Minibinder Variants Against a Bacterial DUF86 Protein

A phenylalanine on a surface loop marked the binding site of the target, a bacterial DUF86 domain-containing protein. Beside it lay a hydrophobic patch with charged residues around its rim.

Target sequence: MPHRRWDIRIHDILASIEKIQKYTDNMDAKAFRDDPKTVDAVVRNLEIIGEAARHVPDEIVEEHHKIPWREMRDMRNLLSHEYFGVNSDIVWETIQSDLPGLPALLKAILP

Starting minibinder, 75 residues: MKEKLEELAKNPKKLLEYVLNNPRITKKLSPEVLEILRRYLEEYKKYGKPSSEEQFGHRFANNGMINIVKKVEKE

The two are predicted to dock like this:
């Protein structure tokens, strides 16, 4: 039963990555920094990604260790912390460097 | 001081050590964040810098530590 529900979490992560890519299409770092509405939408989707990763069962996480589950979970906890704040340049670096490889890895583990 | 923070910002391991050994800072951090930072320090000690695939949380953690050091030093 729980194993069937984890693919929903994978689809949630994929949908949020797609939203981030759509929201930032044709932007550069300066345009992103100067658009706080888009920054907020991206941060919200990064939090959704981390929350979905938190709900993936341990046996799936262990079976598919190439996927950075812990890093996604850590990201959500760090983004939500009162004193850490959101830096749009760090968010930009994350979506440019860390997200593009995830969809292929995630799709490969779906039934 | 600014000069010290600039040096710490260049060295994530030393930044982690500074933050985790400073009670004025750690008392402001949640248990979840403290666990993450302690784990990152142990990873630096054991493996060195993280690979590019493992940089999600490290990037946010480094920036957040710089921010909280600045806030505490103003107090």
């Amino acid at each position: 039963m729980p194993h069937r529900r984890w693919d929903i979490r994978i689809h949630d992560i994929l949908a949020s990555i797609e939203k981030i890519q759509k929201y930032t299409d044709n932007m550069d770092a300066k345009a992103f920094r100067d658009d706080p509405k888009t920054v907020d939408a991206v941060v919200r989707n990064l939090e959704i990604i981390g929350e979905a990763a938190r709900h993936v069962p341990d046996e799936i996480v262990e079976e598919h260790h190439k996927i950075p589950w812990r890093e996604m979970r850590d990201m959500r906890n760090l983004l939500s912390h009162e004193y850490f704040g959101v830096n749009s340049d760090i968010v930009w670096e994350t979506i440019q460097s860390d997200l593009p490889g995830l969809p292929a890895l995630l799709k490969a583990i779906l039934p | 001081m600014k000069e010290k923070l600039e040096e710490l910002a260049k060295n994530p391991k030393k930044l982690l050590e500074y933050v985790l050994n400073n009670p004025r800072i750690t008392k402001k951090l949640s248990p979840e964040v403290l666990e993450i930072l302690r784990r990152y320090l142990e990873e630096y000690k054991k493996y060195g810098k993280p690979s590019s695939e493992e940089q999600f949380g490290h990037r946010f953690a480094n920036n957040g530590m710089i921010n909280i050091v600045k806030k505490v030093e103003k107090e």

In the starting design, binder Val33, Ile36, Arg39 and Tyr40 on helix 4 faced the target from Arg70 to Phe84. Binder Phe56, Arg59, Phe60 and Asn63 on helix 5 covered the neighbouring surface, including target Met75, Ile90 and Asp98. All structures and outcomes here were computed, by predicting each complex and scoring its interface, and none was measured. Each design was made from the best one so far, called the baseline, and compared with it.

Design 1. With K49G and I68L, the binder scored about level with the baseline. Binder position 49, in a loop, had no lasting contact with the target as lysine or glycine. On helix 5, Leu68 rested against target Tyr83 as isoleucine had, suggesting that either aliphatic shape suited the ring. Neither mutation was kept.

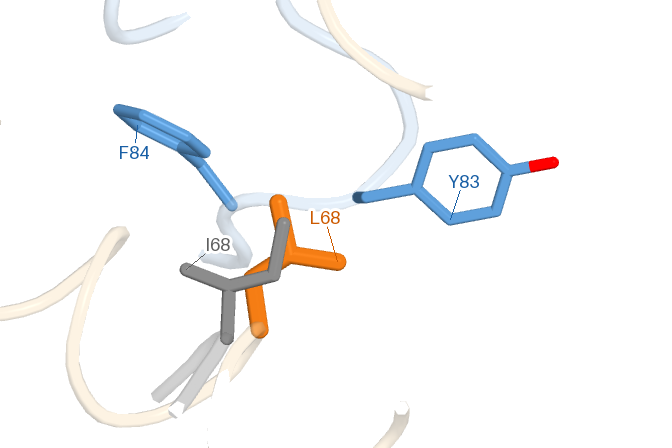
I68L near target Tyr83 and Phe84, with the old side chain in gray, the new one in orange and target residues in blue. The close-ups each come from a single predicted structure, whose polar contacts are dashed; some don't hold up in repeat predictions, and the text doesn't count them.

Design 2. R39D and Y40T, both on helix 4, scored below the baseline. Binder Arg39 had formed a salt bridge with target Asp74, and Tyr40 had hydrogen-bonded to the same residue. Neither shorter replacement held a contact. Removing the positive charge beside target Arg70 apparently did not make up for losing these bonds.

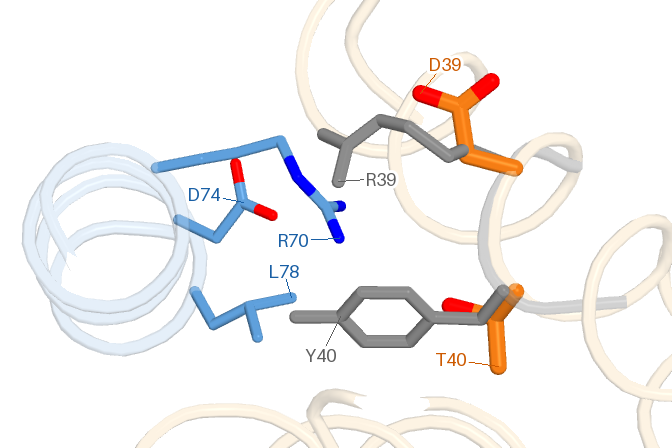
R39D and Y40T beside target Arg70, Asp74 and Leu78.

Design 3. Together, Y40V, S52D and R59Q scored far below the baseline. Binder Arg59 had formed salt bridges with target Glu93 and Asp98, whereas neutral Gln59 retained only the packing against Ile90. Val40 lost the hydrogen bond to target Asp74, and loop residue Asp52 lost serine's faint contact with Asp98. Leaving these target acids unpartnered was a plausible cause, though no single mutation could be blamed.

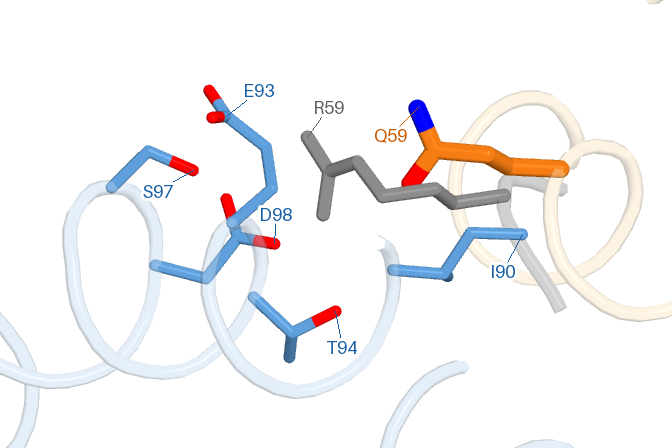
R59Q among target Ile90, Glu93, Thr94, Ser97 and Asp98.

Design 4. The pair Y40F and F56M scored above the baseline. Binder Phe56 had spread across target Pro68, Glu71, Met72, Asp98 and Leu102. The flexible Met56 lay against Glu71, Met75, Thr94 and Asp98, with a backbone hydrogen bond to Glu71. Binder Glu54 also took over from Glu43 in pairing with target Arg70. Since Phe40 lost the hydrogen bond to target Asp74, methionine seemed the likelier contributor, but it was not tested alone. Both mutations entered the baseline.

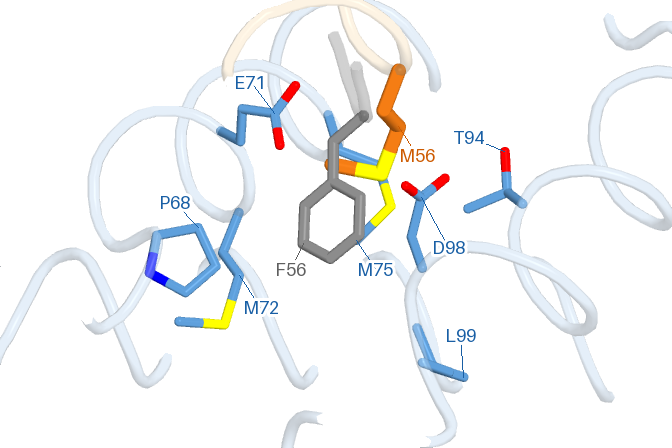
F56M with target Pro68, Glu71, Met72, Met75, Thr94 and Asp98.

Design 5. Q55Y, R59Y and A61V put the score far below the baseline. In the binder loop, Tyr55 exchanged a backbone hydrogen bond to target Glu71 for packing against Pro68, Glu71 and Asp98, while Val61 met target Leu78 as alanine had. Tyr59 only grazed target Ile90, and the salt bridges to Glu93 and Asp98 were gone. Their loss probably outweighed the added packing.

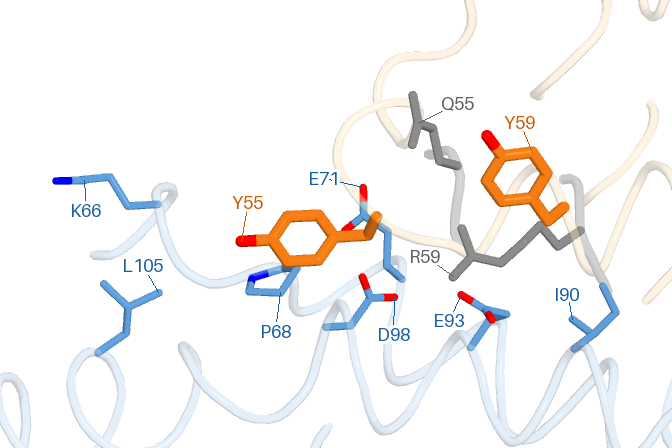
R59Y and Q55Y with target Pro68, Glu71, Ile90, Glu93 and Asp98.

Design 6. The binder carrying I36N and M65V scored far below the baseline. Its Ile36 had rested on target Asp74 and Leu78, while Met65 had only brushed Phe84. The new complex could not be modelled with confidence, so no new contacts could be read. A polar asparagine may have been a poor neighbour for target Leu78.

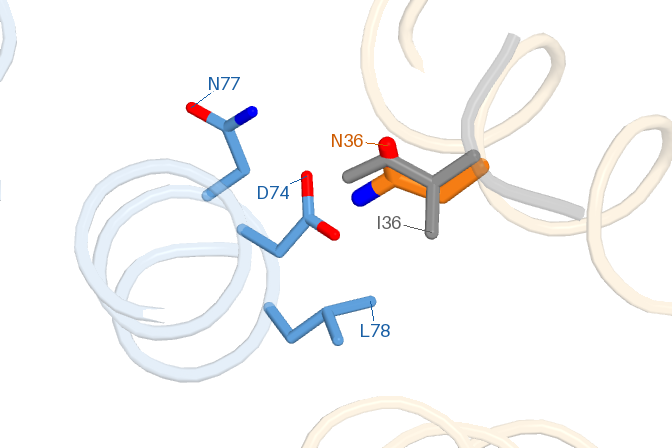
I36N beside target Asp74, Asn77 and Leu78.

Design 7. Combining I36F with N63S gave a score far below the baseline. Binder Phe36 still met target Asp74 and Leu78, but the short Ser63 lost asparagine's hydrogen bond to target Asn87 and most of its contact with Ile90. The contacts pointed to lost reach at position 63, although a cost from the bulky ring at 36 could not be excluded.

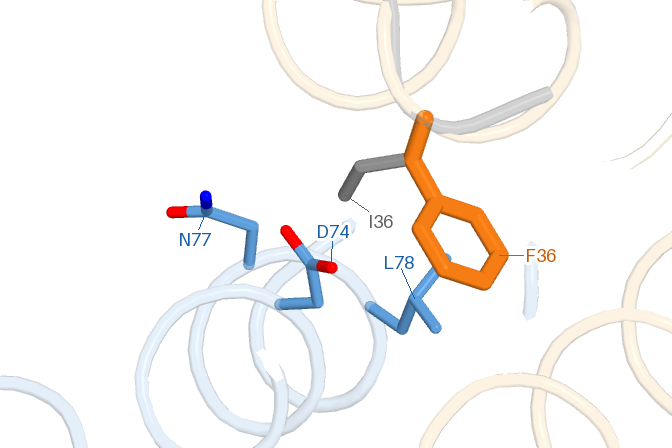
I36F beside target Asp74, Asn77 and Leu78.

Design 8. I36Q, E54R and G57Y scored far below the baseline. Binder Gln36 hydrogen-bonded to target Asp74 but left Leu78. Arg54 gained salt bridges to target Glu71 and Asp74, while placing a like charge beside Arg70, the glutamate's former partner. Tyr57 lay on target Asp74 and Leu78, where glycine had taken little room. Binder Phe60 and Ala61 lost contact with Leu78, and Arg39 lost its salt bridge, suggesting that the new ring crowded out established contacts.

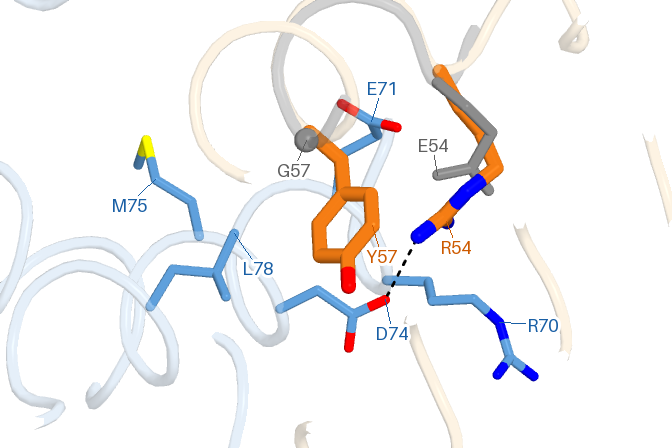
E54R and G57Y with target Arg70, Glu71, Asp74, Met75 and Leu78.

Design 9. With K28H and R59L, the score fell far below the baseline. Binder Lys28, on helix 3, had lain against target Tyr83, and Arg59 had paired with Glu93 and Asp98. No reliable placement emerged for this binder. Leucine cannot form salt bridges, so the result was consistent with the earlier losses of Arg59.

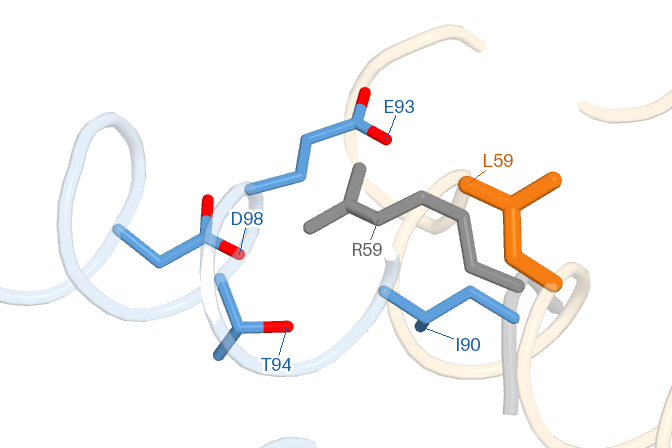
R59L among target Ile90, Glu93, Thr94 and Asp98.

Design 10. R59H and A61Y, both on helix 5, scored far below the baseline. The predicted arrangement was too uncertain to interpret. Histidine, shorter than arginine and mostly neutral, was unlikely to span target Glu93 and Asp98. Tyrosine may also have been too large for the place where binder Ala61 had met target Leu78.

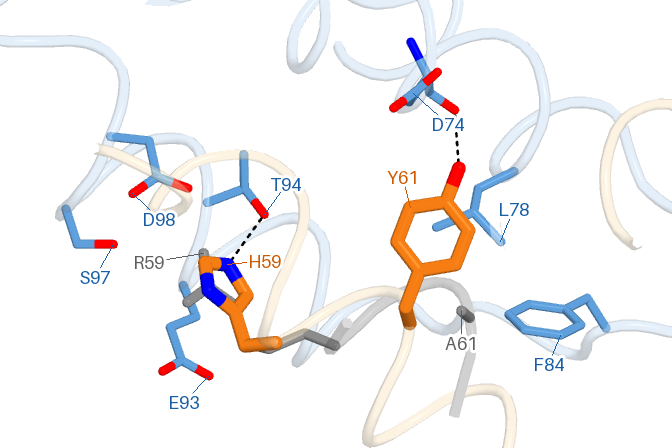
R59H and A61Y with target Asp74, Leu78, Phe84, Glu93 and Asp98.

Design 11. The neighbouring mutations Q55F and M56I scored below the baseline. Binder Phe55 made only slight contact with target Glu71, and Ile56 kept methionine's contacts with Glu71, Met75 and Asp98 but not Thr94. Both positions lost their backbone hydrogen bonds to Glu71, which suggested a less favourable seating of the loop leading into helix 5.

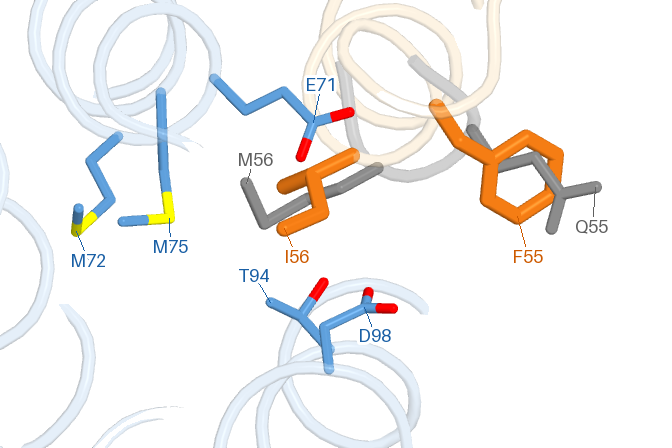
M56I and Q55F near target Glu71, Met72, Met75, Thr94 and Asp98.

Design 12. I36K, G57H and F60V together scored far below the baseline. Binder Phe60 had filled the patch formed by target Met75, Leu78, Leu79, Ile90, Val91 and Thr94. The prediction gave no dependable new contacts. Valine probably underfilled this patch, but the charge at binder position 36 and the bulk at 57, both near target Leu78, could also have mattered.

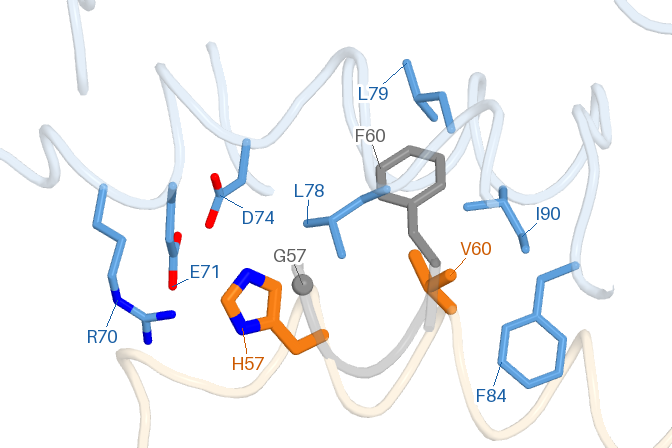
F60V and G57H with target Glu71, Asp74, Leu78, Leu79 and Ile90.

Design 13. F40Y with M56I scored above the baseline. The restored binder Tyr40 lightly touched target Leu78 as well as Asp74. Ile56 matched methionine's contacts, including target Thr94 and the backbone hydrogen bond to Glu71, so the contacts did little to explain the gain. M56I had fared differently alongside Q55F, a reminder that a paired result belongs to the pair. Both mutations were carried forward.

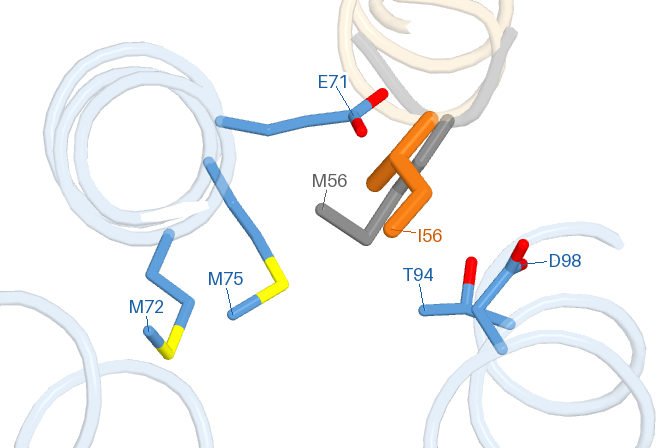
M56I near target Glu71, Met72, Met75, Thr94 and Asp98.

Design 14. E32D and I56T brought the score below the baseline. Binder Asp32 stayed against target Asn77, as glutamate had. Thr56 hydrogen-bonded to target Asp98 and still met Thr94, but lost isoleucine's contacts with Glu71 and Met75. A small polar side chain seemed less suited to this partly hydrophobic surface.

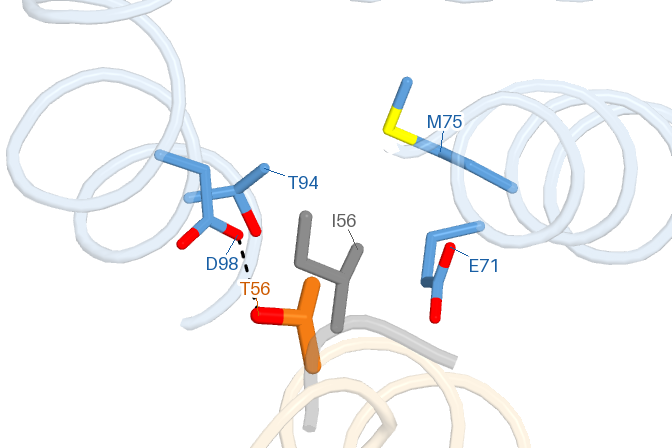
I56T near target Glu71, Met75, Thr94 and Asp98.

Design 15. The combination of K28H and E32D scored below the baseline. Binder His28 kept the contact with target Tyr83 and added a backbone hydrogen bond to His81, while Asp32 scarcely reached Asn77. Elsewhere, binder Tyr40 regained its hydrogen bond to target Asp74, but Glu54 and Gln55 lost their bonds to target Arg70 and Glu71. These mixed changes offered no clear cause.

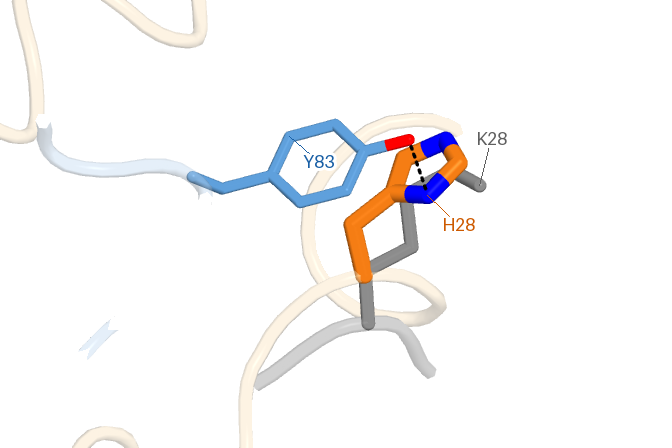
K28H beside target Tyr83.

Design 16. With E54Y, I56M and N63Q, the binder scored above the baseline. Tyr54 gave up the salt bridge to target Arg70, removed a negative charge near Asp74, and lay across Pro68, Glu71, Asp98 and Leu102. Met56 traded contact with target Thr94 for Met72, and its backbone hydrogen bond moved from Glu71 to Asp98. Asn63 had hydrogen-bonded to target Asn87, whereas the longer Gln63 reached the backbone of Phe84, Gly85 and Asn87. Binder Tyr40 also bonded to target Asp74 again. Broader coverage of the site probably helped, though no mutation was isolated. All three were kept.

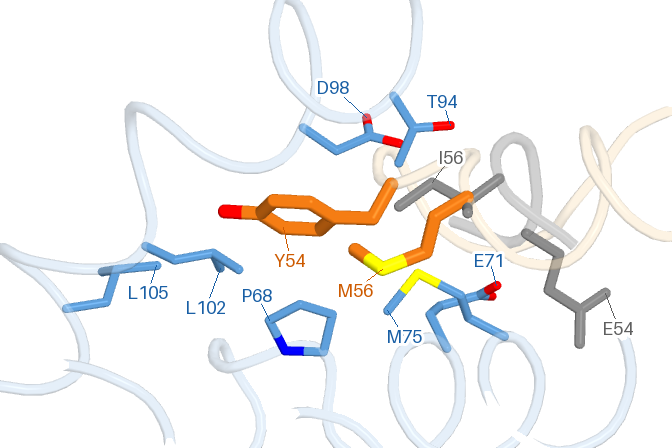
I56M and E54Y with target Pro68, Glu71, Met75, Thr94, Asp98 and Leu102.

Design 16 was the best overall and scored far above the start, with a confidently predicted interface. Its net mutations were E54Y, F56M and N63Q, since position 40 had returned to tyrosine.

Final sequence: MKEKLEELAKNPKKLLEYVLNNPRITKKLSPEVLEILRRYLEEYKKYGKPSSEYQMGHRFANQGMINIVKKVEKE

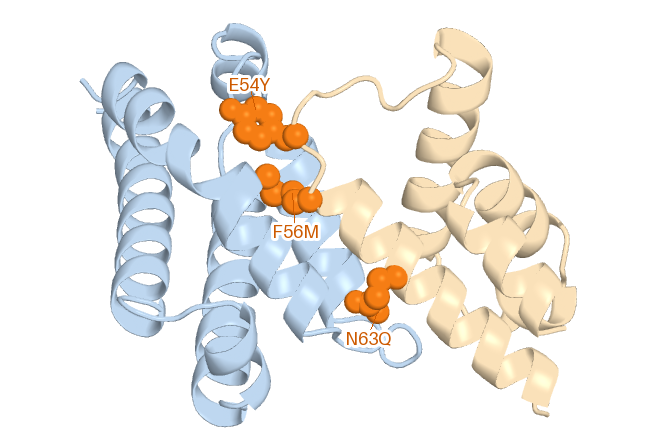
The whole final complex, with the target in pale blue, the binder in pale orange and side chains that differ from the start as orange spheres.

The predictions favoured a binder with a hydrophobic centre and matching polar groups around it. Binder Phe60 filled the patch around target Met75, Leu78 and Ile90, while Val33, Ile36 and Ala61 helped cover Leu78. At the rim, binder Arg59 paired with target Glu93 and Asp98, and every design that replaced it scored far below its baseline, always alongside other mutations. Binder Arg39 and Tyr40 supplied a positive charge and a hydroxyl for target Asp74. The best combination added an aromatic ring at binder position 54, a flexible hydrophobic side chain at 56, and an amide at 63 long enough to reach the backbone of the target's Phe84 loop.

The predictions disfavoured designs that removed the arginines, shrank Phe60, put small polar residues at 56 or 63, or placed large rings at 55, 57 or 61. Designs with polar, charged or aromatic replacements for Ile36 also fared poorly. Because the mutations came in groups, these preferences are inferences, and they concern predicted binding only.